# Reading a nanobody interface with a Post-SET domain protein

The target, a Post-SET domain-containing protein from Chlamydomonas: MIQNFGASEVLAQPNYLTMQTGPDSHIVLEPAYLLNINHSCAPNTFWNTATMQFEALEEVAAGAELTFFYPSTEWDMETPFDCRCGAAACLGRIAGAKHLCDQQFARYRFNQHILDARARAQAM

The starting binder, a nanobody of 118 residues: EVQLQASGGGLVQPGGSLRLSCAASGIDLSDAAMSWYRQAPGKQREVVATINYLGVTVYQDSVEGRFTISRDMAKNTVYLQMNSLKPEDTAVYFCNAIDFNRANKEYWGQGTQVTVSS

Computed backbone of the complex, before any changes:
Amino acid sequence: MIQNFGASEVLAQPNYLTMQTGPDSHIVLEPAYLLNINHSCAPNTFWNTATMQFEALEEVAAGAELTFFYPSTEWDMETPFDCRCGAAACLGRIAGAKHLCDQQFARYRFNQHILDARARAQAM
Amino acid sequence: EVQLQASGGGLVQPGGSLRLSCAASGIDLSDAAMSWYRQAPGKQREVVATINYLGVTVYQDSVEGRFTISRDMAKNTVYLQMNSLKPEDTAVYFCNAIDFNRANKEYWGQGTQVTVSS
Repeated sequence: MIQNFGASEVLAQPNYLTMQTGPDSHIVLEPAYLLNINHSCAPNTFWNTATMQFEALEEVAAGAELTFFYPSTEWDMETPFDCRCGAAACLGRIAGAKHLCDQQFARYRFNQHILDARARAQAM
Repeated sequence: EVQLQASGGGLVQPGGSLRLSCAASGIDLSDAAMSWYRQAPGKQREVVATINYLGVTVYQDSVEGRFTISRDMAKNTVYLQMNSLKPEDTAVYFCNAIDFNRANKEYWGQGTQVTVSS
């Protein structure tokens, strides 16, 4: 299953409603119900900011919550939180991809702007 | 059905080498993170090395410089070359896959015993 998402606003700075789509690009998701999709360390969707589409990674049972891995789009989150997703390999603290160790980073798929940000950080 | 077939374990003297293989079916290595784990008697299972879909490799500090994880995309197989083996490397070694197309579901192969003994 592949679904389009859009932006009702595009901002240069993040806020509590935004998803990062580039190094200085943050969007308020459209349609608005997408704002309610929670983080999981064992996500069932992947959100592609280059195509503005998300896809189910496996068949999602009727009534099951849709989730994605927030660090796959967020480099350095304004509002970190303690994750309660219940996954066996749960990361605990979610603060964006910048804060992942190499072992954690290798276990996930990321958007290109995150890969680019990591490469810049490692060159410093 | 995802299957991971690990092989290549054995008995070797300190300083020796072994090469472990993990043949995967039901999963494409371009869609996965592949790891080798090990578990010594009475210890927790621990990650030894990982190679992801980008070919990026990560090693546990205690094996870096001695072990090399690699993959053959055509054979859909992951390898662990283990050099300069030490008694503390003695463990059952397991191949692990995280399938990015199946909600990061983990799959485990059967273990292969590595014993380093003088």

The site combines helical target residues (D102, Q103, A106, R107, L115) with loop residues (A42, P43, N44, L57 to E59, Y108 to F110). The binder meets it mainly through CDR2 and CDR3. Numbering runs sequentially along each chain, without an antibody scheme.

All structures and shifts in binding described here are computed, and none is measured. Each round is compared with the baseline, the best design up to that point.

## CDR2 and the tip of CDR3

Round 1. Binder N52, in CDR2, rests against target A106. What does N52S do?

Result: Predicted affinity rises sharply, and N52S enters the baseline. Serine keeps the A106 contact, binder A33 now meets target R107, and binder R102 leaves target E58. The shorter side chain probably lets the binder settle closer to the helix.

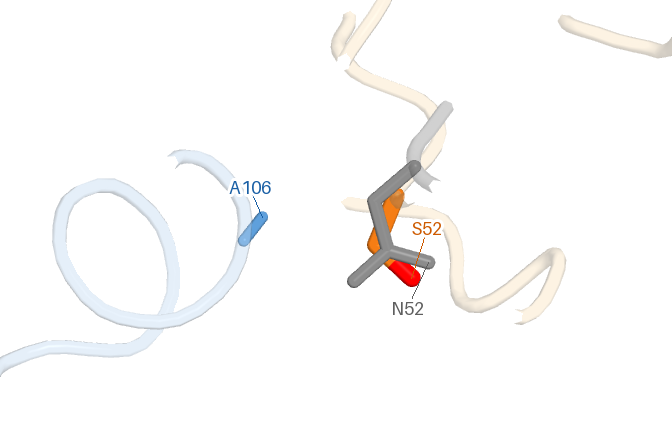
N52S beside target A106, with the old side chain gray, the new one orange and target residues blue. Dashes in these pictures mark polar contacts in a single prediction; a bond that most other predictions lack is treated as absent in the text.

Round 2. In CDR3, binder N101 forms a backbone-to-backbone hydrogen bond with target E58, and binder Y107 grazes target E59. How does N101I/Y107L fare?

Result: The pair is computed to be unfavorable. I101 only brushes target L57 and E58, and L107 has no lasting contact. The lost hydrogen bond may matter, but the two changes cannot be separated.

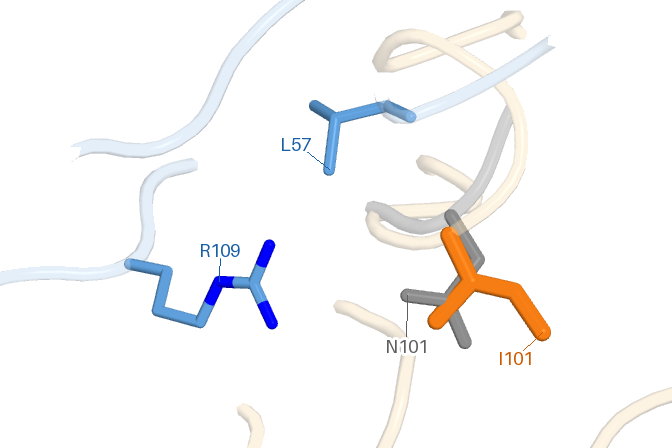
N101I with target L57 and R109.

Round 3. Binder A103, in CDR3, lightly touches target A42, P43 and L57. What follows from A103P?

Result: The variant is a much poorer predicted binder. Proline lies against target P43, N44 and L57, but binder Y53 loses its hydrogen bond to target F110, and binder L54 leaves target L115. The rigid ring may reshape CDR3 enough to shift CDR2 off its contacts.

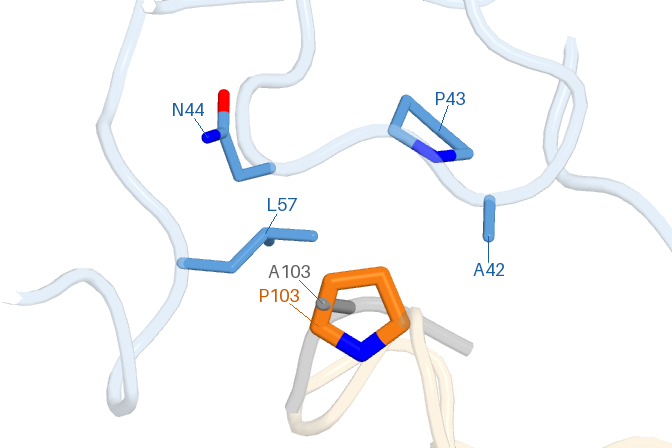
A103P among target A42, P43, N44 and L57.

## Beside target A106

Round 4. Binder S52 sits against target A106. What is the effect of S52I?

Result: It is predicted to weaken binding greatly, and no reliable complex emerges. A branched, nonpolar side chain probably needs more room than the helix leaves.

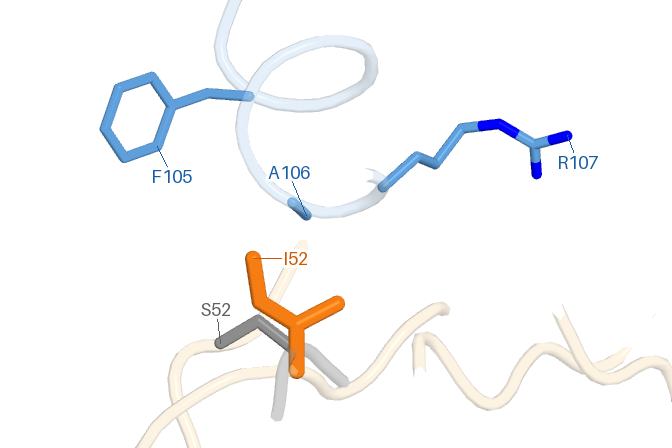
S52I near target F105, A106 and R107, with the variant laid onto the earlier design's pose.

Round 5. Leucine branches farther from the backbone than isoleucine. How does S52L do at the same contact with target A106?

Result: Predicted affinity falls steeply, again without a dependable pose. Serine outperforms asparagine, isoleucine and leucine, which suggests that small size matters here.

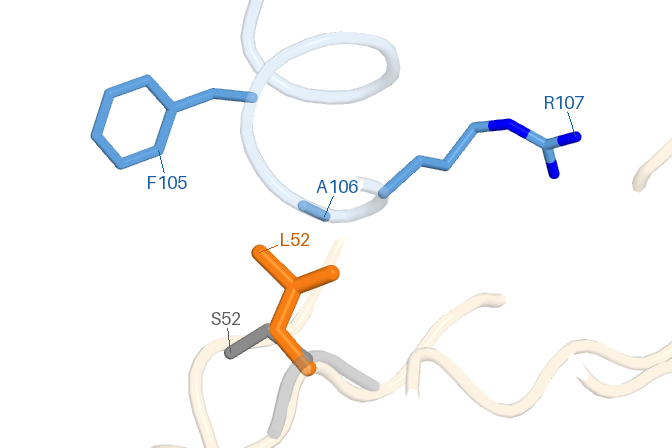
S52L near target F105, A106 and R107, with the variant overlaid on the earlier design's pose.

## Along the target loops

Round 6. Binder V58 touches target D102 and Q103, while binder F100 lies across target R107, Y108 and R109. What about V58A/F100D?

Result: The pair is computed to be highly unfavorable, and the binder's placement becomes uncertain. Aspartate might seem to suit two arginines, but it gives up the ring's broad surface. V58A also removes nonpolar surface, so either change could be responsible.

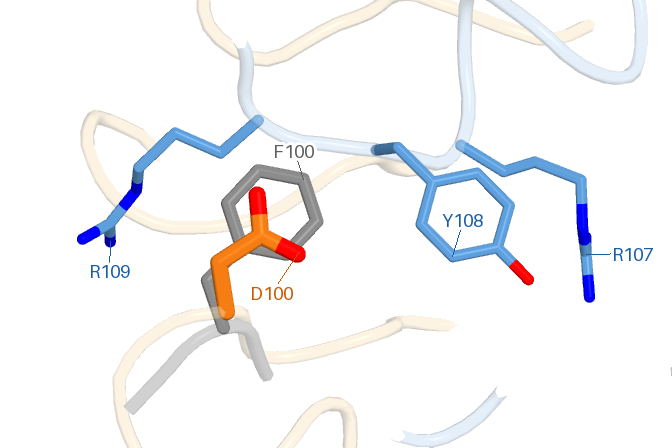
F100D by target R107, Y108 and R109, with the variant laid onto the earlier design's pose.

Round 7. Binder F100 spans target R107 to R109, and binder N101 bonds to the backbone of target E58. What does F100W/N101D bring?

Result: It is predicted to diminish binding severely. Tryptophan retains only the R109 contact, and D101 lies near the like charge of target E55. A poorly fitting ring and charge repulsion are both plausible causes.

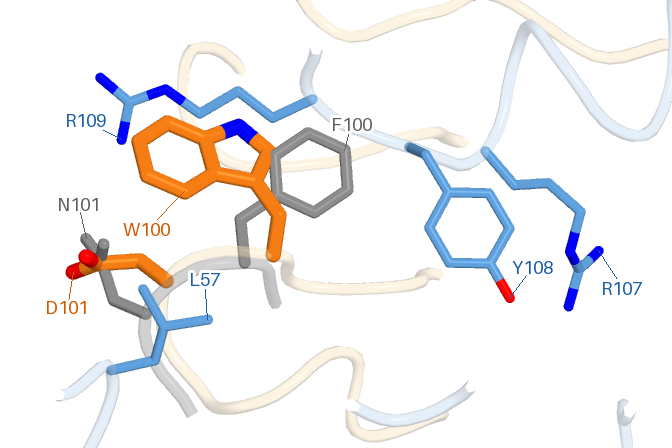
F100W/N101D with target L57, R107, Y108 and R109.

Round 8. Binder A103 just reaches target A42, P43 and L57. How does A103Q compare?

Result: This is a better predicted binder, and A103Q joins N52S in the baseline. Glutamine meets target P43 and N44 and hydrogen bonds to the backbone of target E58 and E59. Its flexible arm and amide tip seem suited to bridging the two loops.

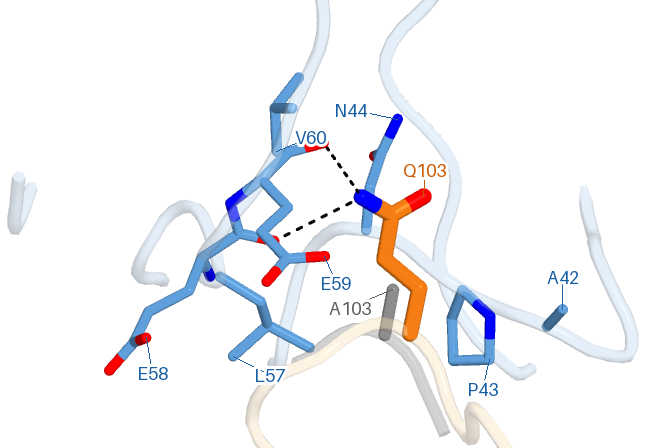
A103Q between target A42 to N44 and L57 to V60.

## From the helix to target F110

Round 9. Binder S52 contacts target A106, and binder I98, in CDR3, contacts target R107. What happens with S52I/I98Y?

Result: Predicted affinity falls, and the binder adopts a different pose. I52 now touches target Q3 and Y33, while Y98 lies against target E30 and P31 and hydrogen bonds to E30. The added bulk probably fits the original site badly.

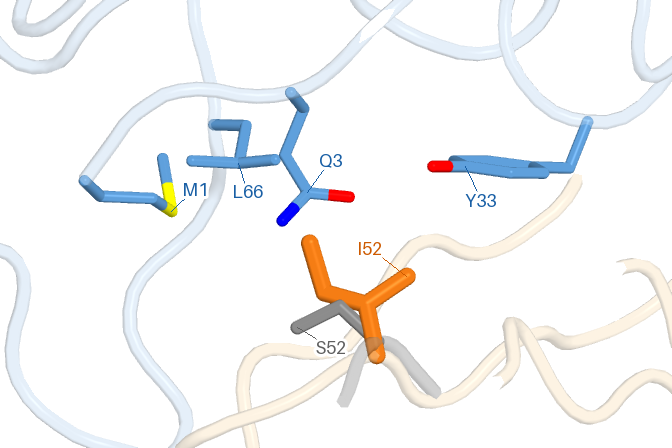
S52I with target M1, Q3, Y33 and L66, with the old binder laid onto the new pose.

Round 10. Binder Y53, in CDR2, leans on target R109 and hydrogen bonds to the backbone of target F110. What does Y53F do?

Result: It is predicted to weaken binding drastically, leaving no trustworthy pose. Only the hydroxyl is removed, which points to the F110 hydrogen bond as an anchor.

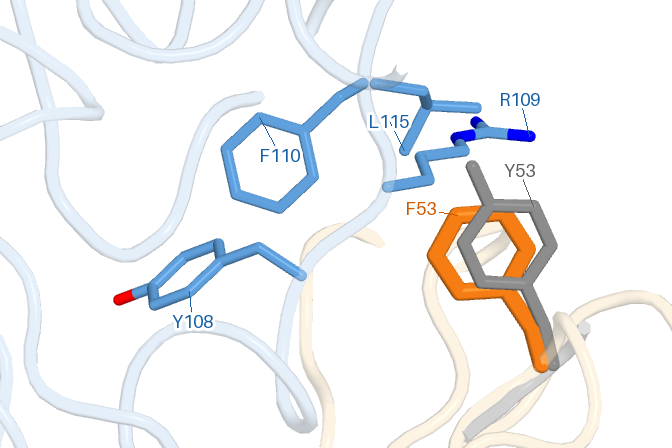
Y53F near target Y108, R109, F110 and L115, with the variant overlaid on the earlier design's pose.

## Between the loops

Round 11. Binder Q103 touches target P43 and N44 and bonds to the backbone of target E58 and E59. How does Q103H fare?

Result: The change is computed to be unfavorable. Histidine contacts target N44 and E59 and keeps the E58 bond, but loses P43 and the E59 bond. Binder N104 gains a hydrogen bond to the target R107 backbone and a contact with target Y108, apparently too little to compensate. The ring may be less adaptable than glutamine.

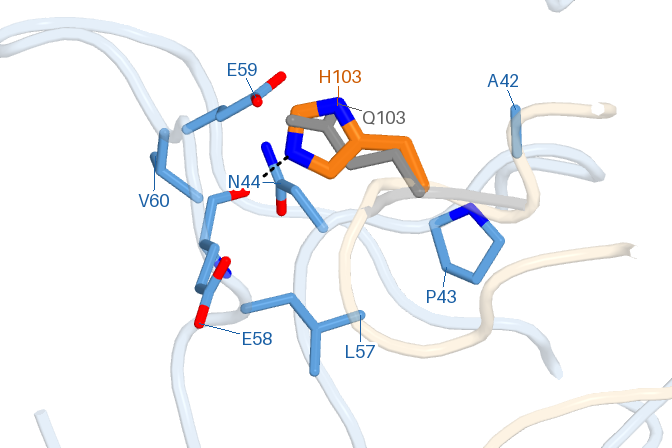
Q103H between target A42 to N44 and L57 to V60.

## Around target R109

Round 12. Binder Y53 and F100 both touch target R109, with Y53 also bonding to target F110 and F100 covering target R107 and Y108. What comes of Y53F/F100L?

Result: The variant is a far poorer predicted binder, with no well-defined placement. Y53F alone has a similar effect, so this says little about leucine at position 100.

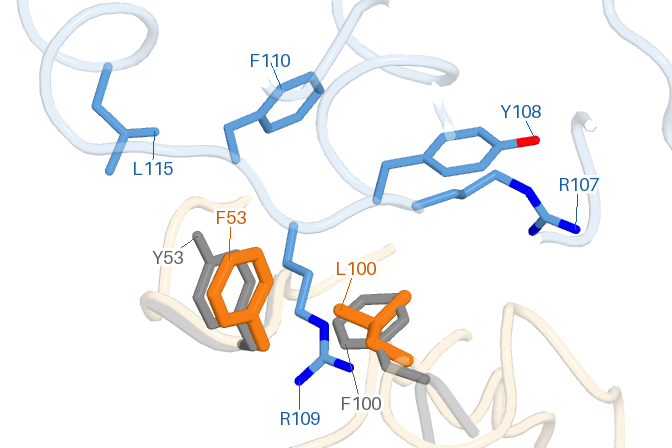
Y53F/F100L by target R107 to F110 and L115, with the variant laid onto the earlier design's pose.

Round 13. The same two binder rings line target R107 to F110. What is the outcome of Y53M/F100Y?

Result: Predicted affinity falls a long way, and the complex cannot be placed reliably. Methionine, like phenylalanine, lacks the hydroxyl that presumably holds target F110. The separate effect of F100Y is unknown.

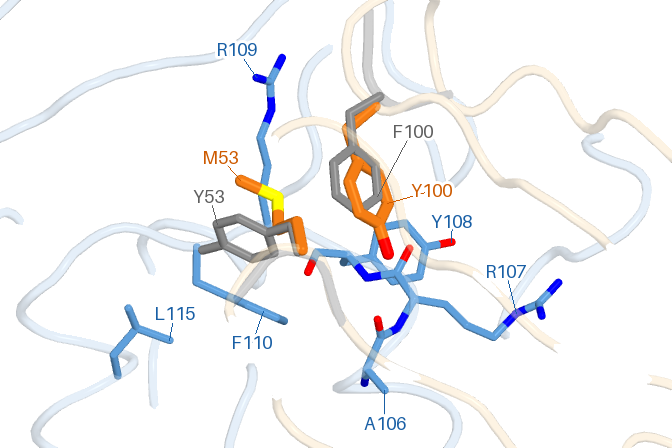
Y53M/F100Y by target A106 to F110 and L115, with the variant overlaid on the earlier design's pose.

## Target R107 and the nearby acidic residues

Round 14. In CDR3, binder I98 presses against target R107, and binder E106 forms a salt bridge with it. What does I98V/E106D do?

Result: The pair is predicted to strengthen binding, and both changes pass into the baseline. D106 keeps the salt bridge, while V98 only skims R107. Binder N104 gains a hydrogen bond to the R107 backbone and a contact with target Y108. Shorter side chains may let CDR3 draw closer, though neither change can take the credit alone.

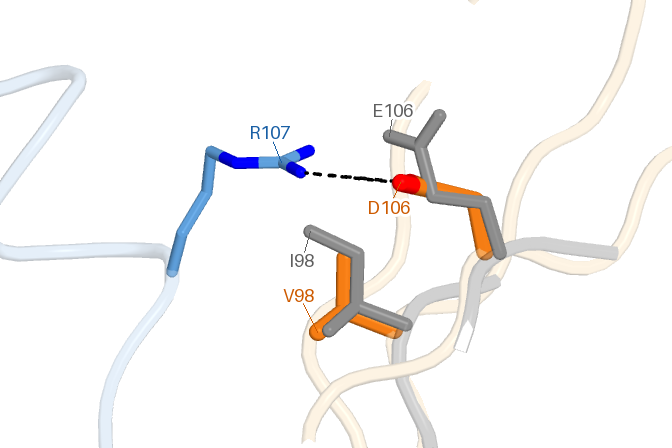
I98V/E106D around target R107.

Round 15. Binder N101 now lightly touches target L57, E58 and R109. What about N101R?

Result: Predicted affinity is essentially unchanged, and the baseline keeps N101. Arginine forms salt bridges with target E55 and E58, plus a backbone-to-backbone bond with E58. It also approaches the positive target R109, which may cancel the benefit.

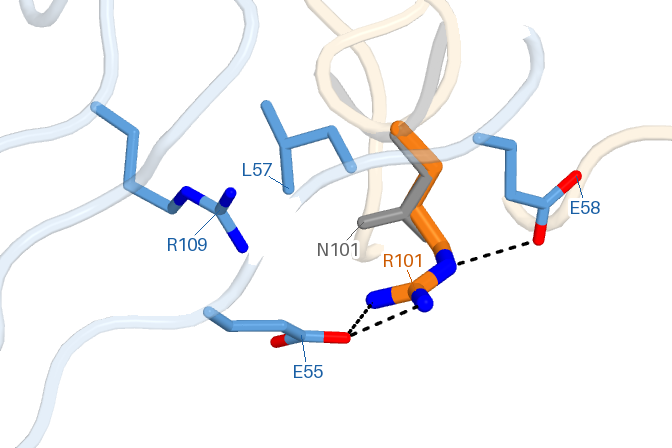
N101R among target E55, L57, E58 and R109.

## CDR1 and the edge of the site

Round 16. Binder A33, in CDR1, sits against target R107. How does A33L fare?

Result: It is computed to be strongly unfavorable, and no convincing pose is found. Leucine probably crowds the arginine, which also engages binder Y37 and D106.

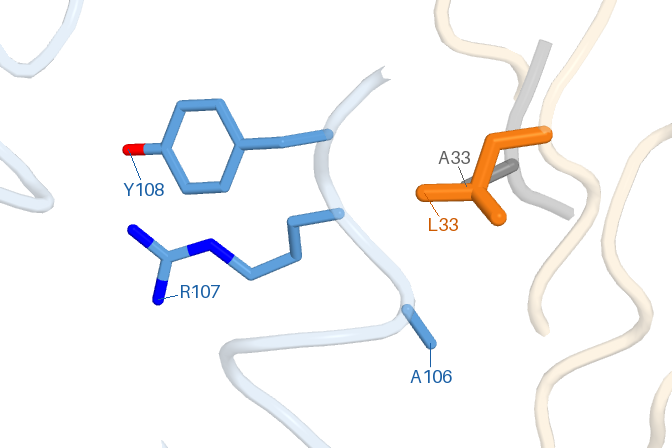
A33L beside target A106, R107 and Y108.

Round 17. Binder S30, in CDR1, has no consistent target contact, and binder N101 grazes target L57, E58 and R109. What follows from S30D/N101R?

Result: The pair is computed to be about neutral and is not carried forward. D30 makes no lasting contact either, and R101 repeats its contacts from round 15, including the approach to target R109. Position 30 appears to lie outside the interface.

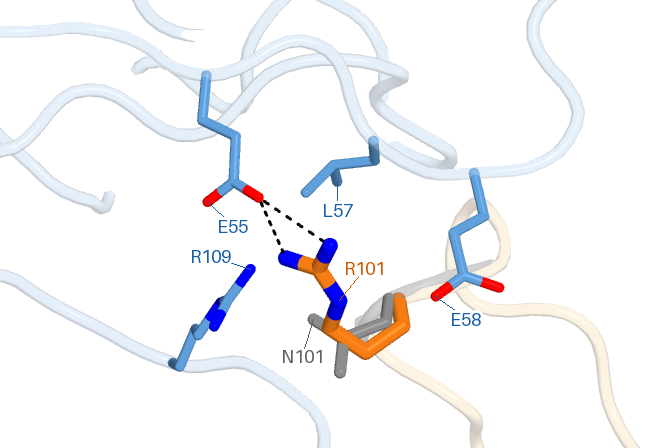
N101R with target E55, L57, E58 and R109.

Round 18. The methyl group of binder A33 meets target R107. What is the effect of A33W?

Result: It is predicted to diminish binding greatly, with no settled pose. Tryptophan can stack against arginine, but the outcomes for both leucine and tryptophan suggest there is little room here.

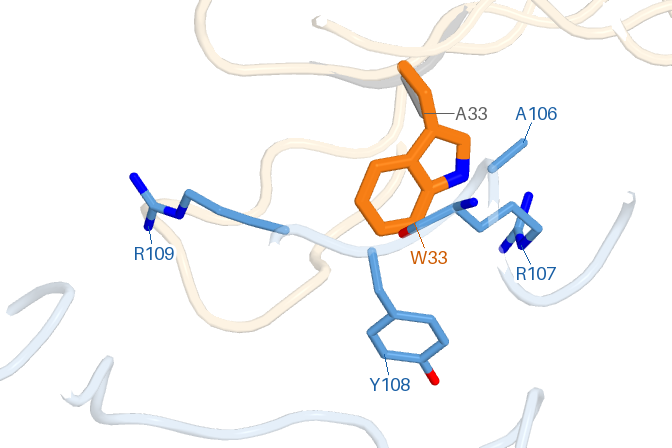
A33W near target A106 to R109, with the variant laid onto the earlier design's pose.

## What this target wants

The best design carries N52S/I98V/A103Q/E106D. It is a far better predicted binder than the start, and its interface is modelled with confidence.

Its sequence: EVQLQASGGGLVQPGGSLRLSCAASGIDLSDAAMSWYRQAPGKQREVVATISYLGVTVYQDSVEGRFTISRDMAKNTVYLQMNSLKPEDTAVYFCNAVDFNRQNKDYWGQGTQVTVSS

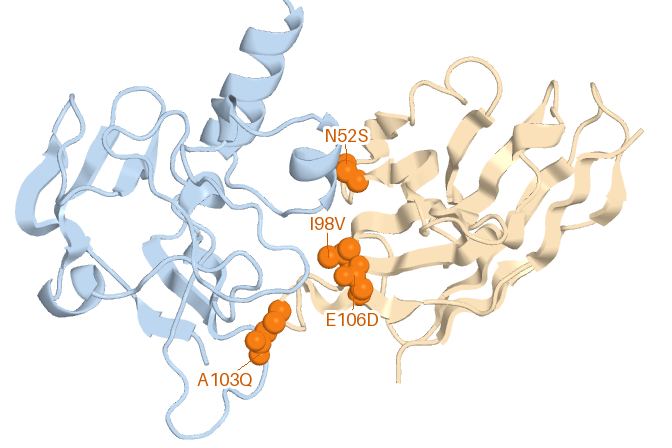
The final complex, with the target pale blue, the binder pale orange and side chains that differ from the start as orange spheres.

The predictions favor a close fit around target R107. Binder A33 touches it, framework Y37 hydrogen bonds to it, N104 bonds to its backbone and D106 supplies a salt bridge, with the V98 and D106 pair preferred over the longer originals. Along the helix, they favor a small serine at binder position 52, while binder V47, T50 and V58 meet target Q103, and binder L54 covers target L115.

In the loops, the predictions favor tyrosine at binder position 53 for the target F110 backbone, and flexible, polar glutamine at 103. That glutamine still touches target P43 and N44 in the final model, although its earlier backbone bonds are not evident there. Phenylalanine at binder position 100 spans target R107 to R109 and is the safest choice, though it is only ever replaced alongside another change.

They disfavor bulk at binder positions 33 and 52, loss of the Y53 hydroxyl, and proline or histidine at 103. Extra salt bridges from binder position 101 bring no predicted gain.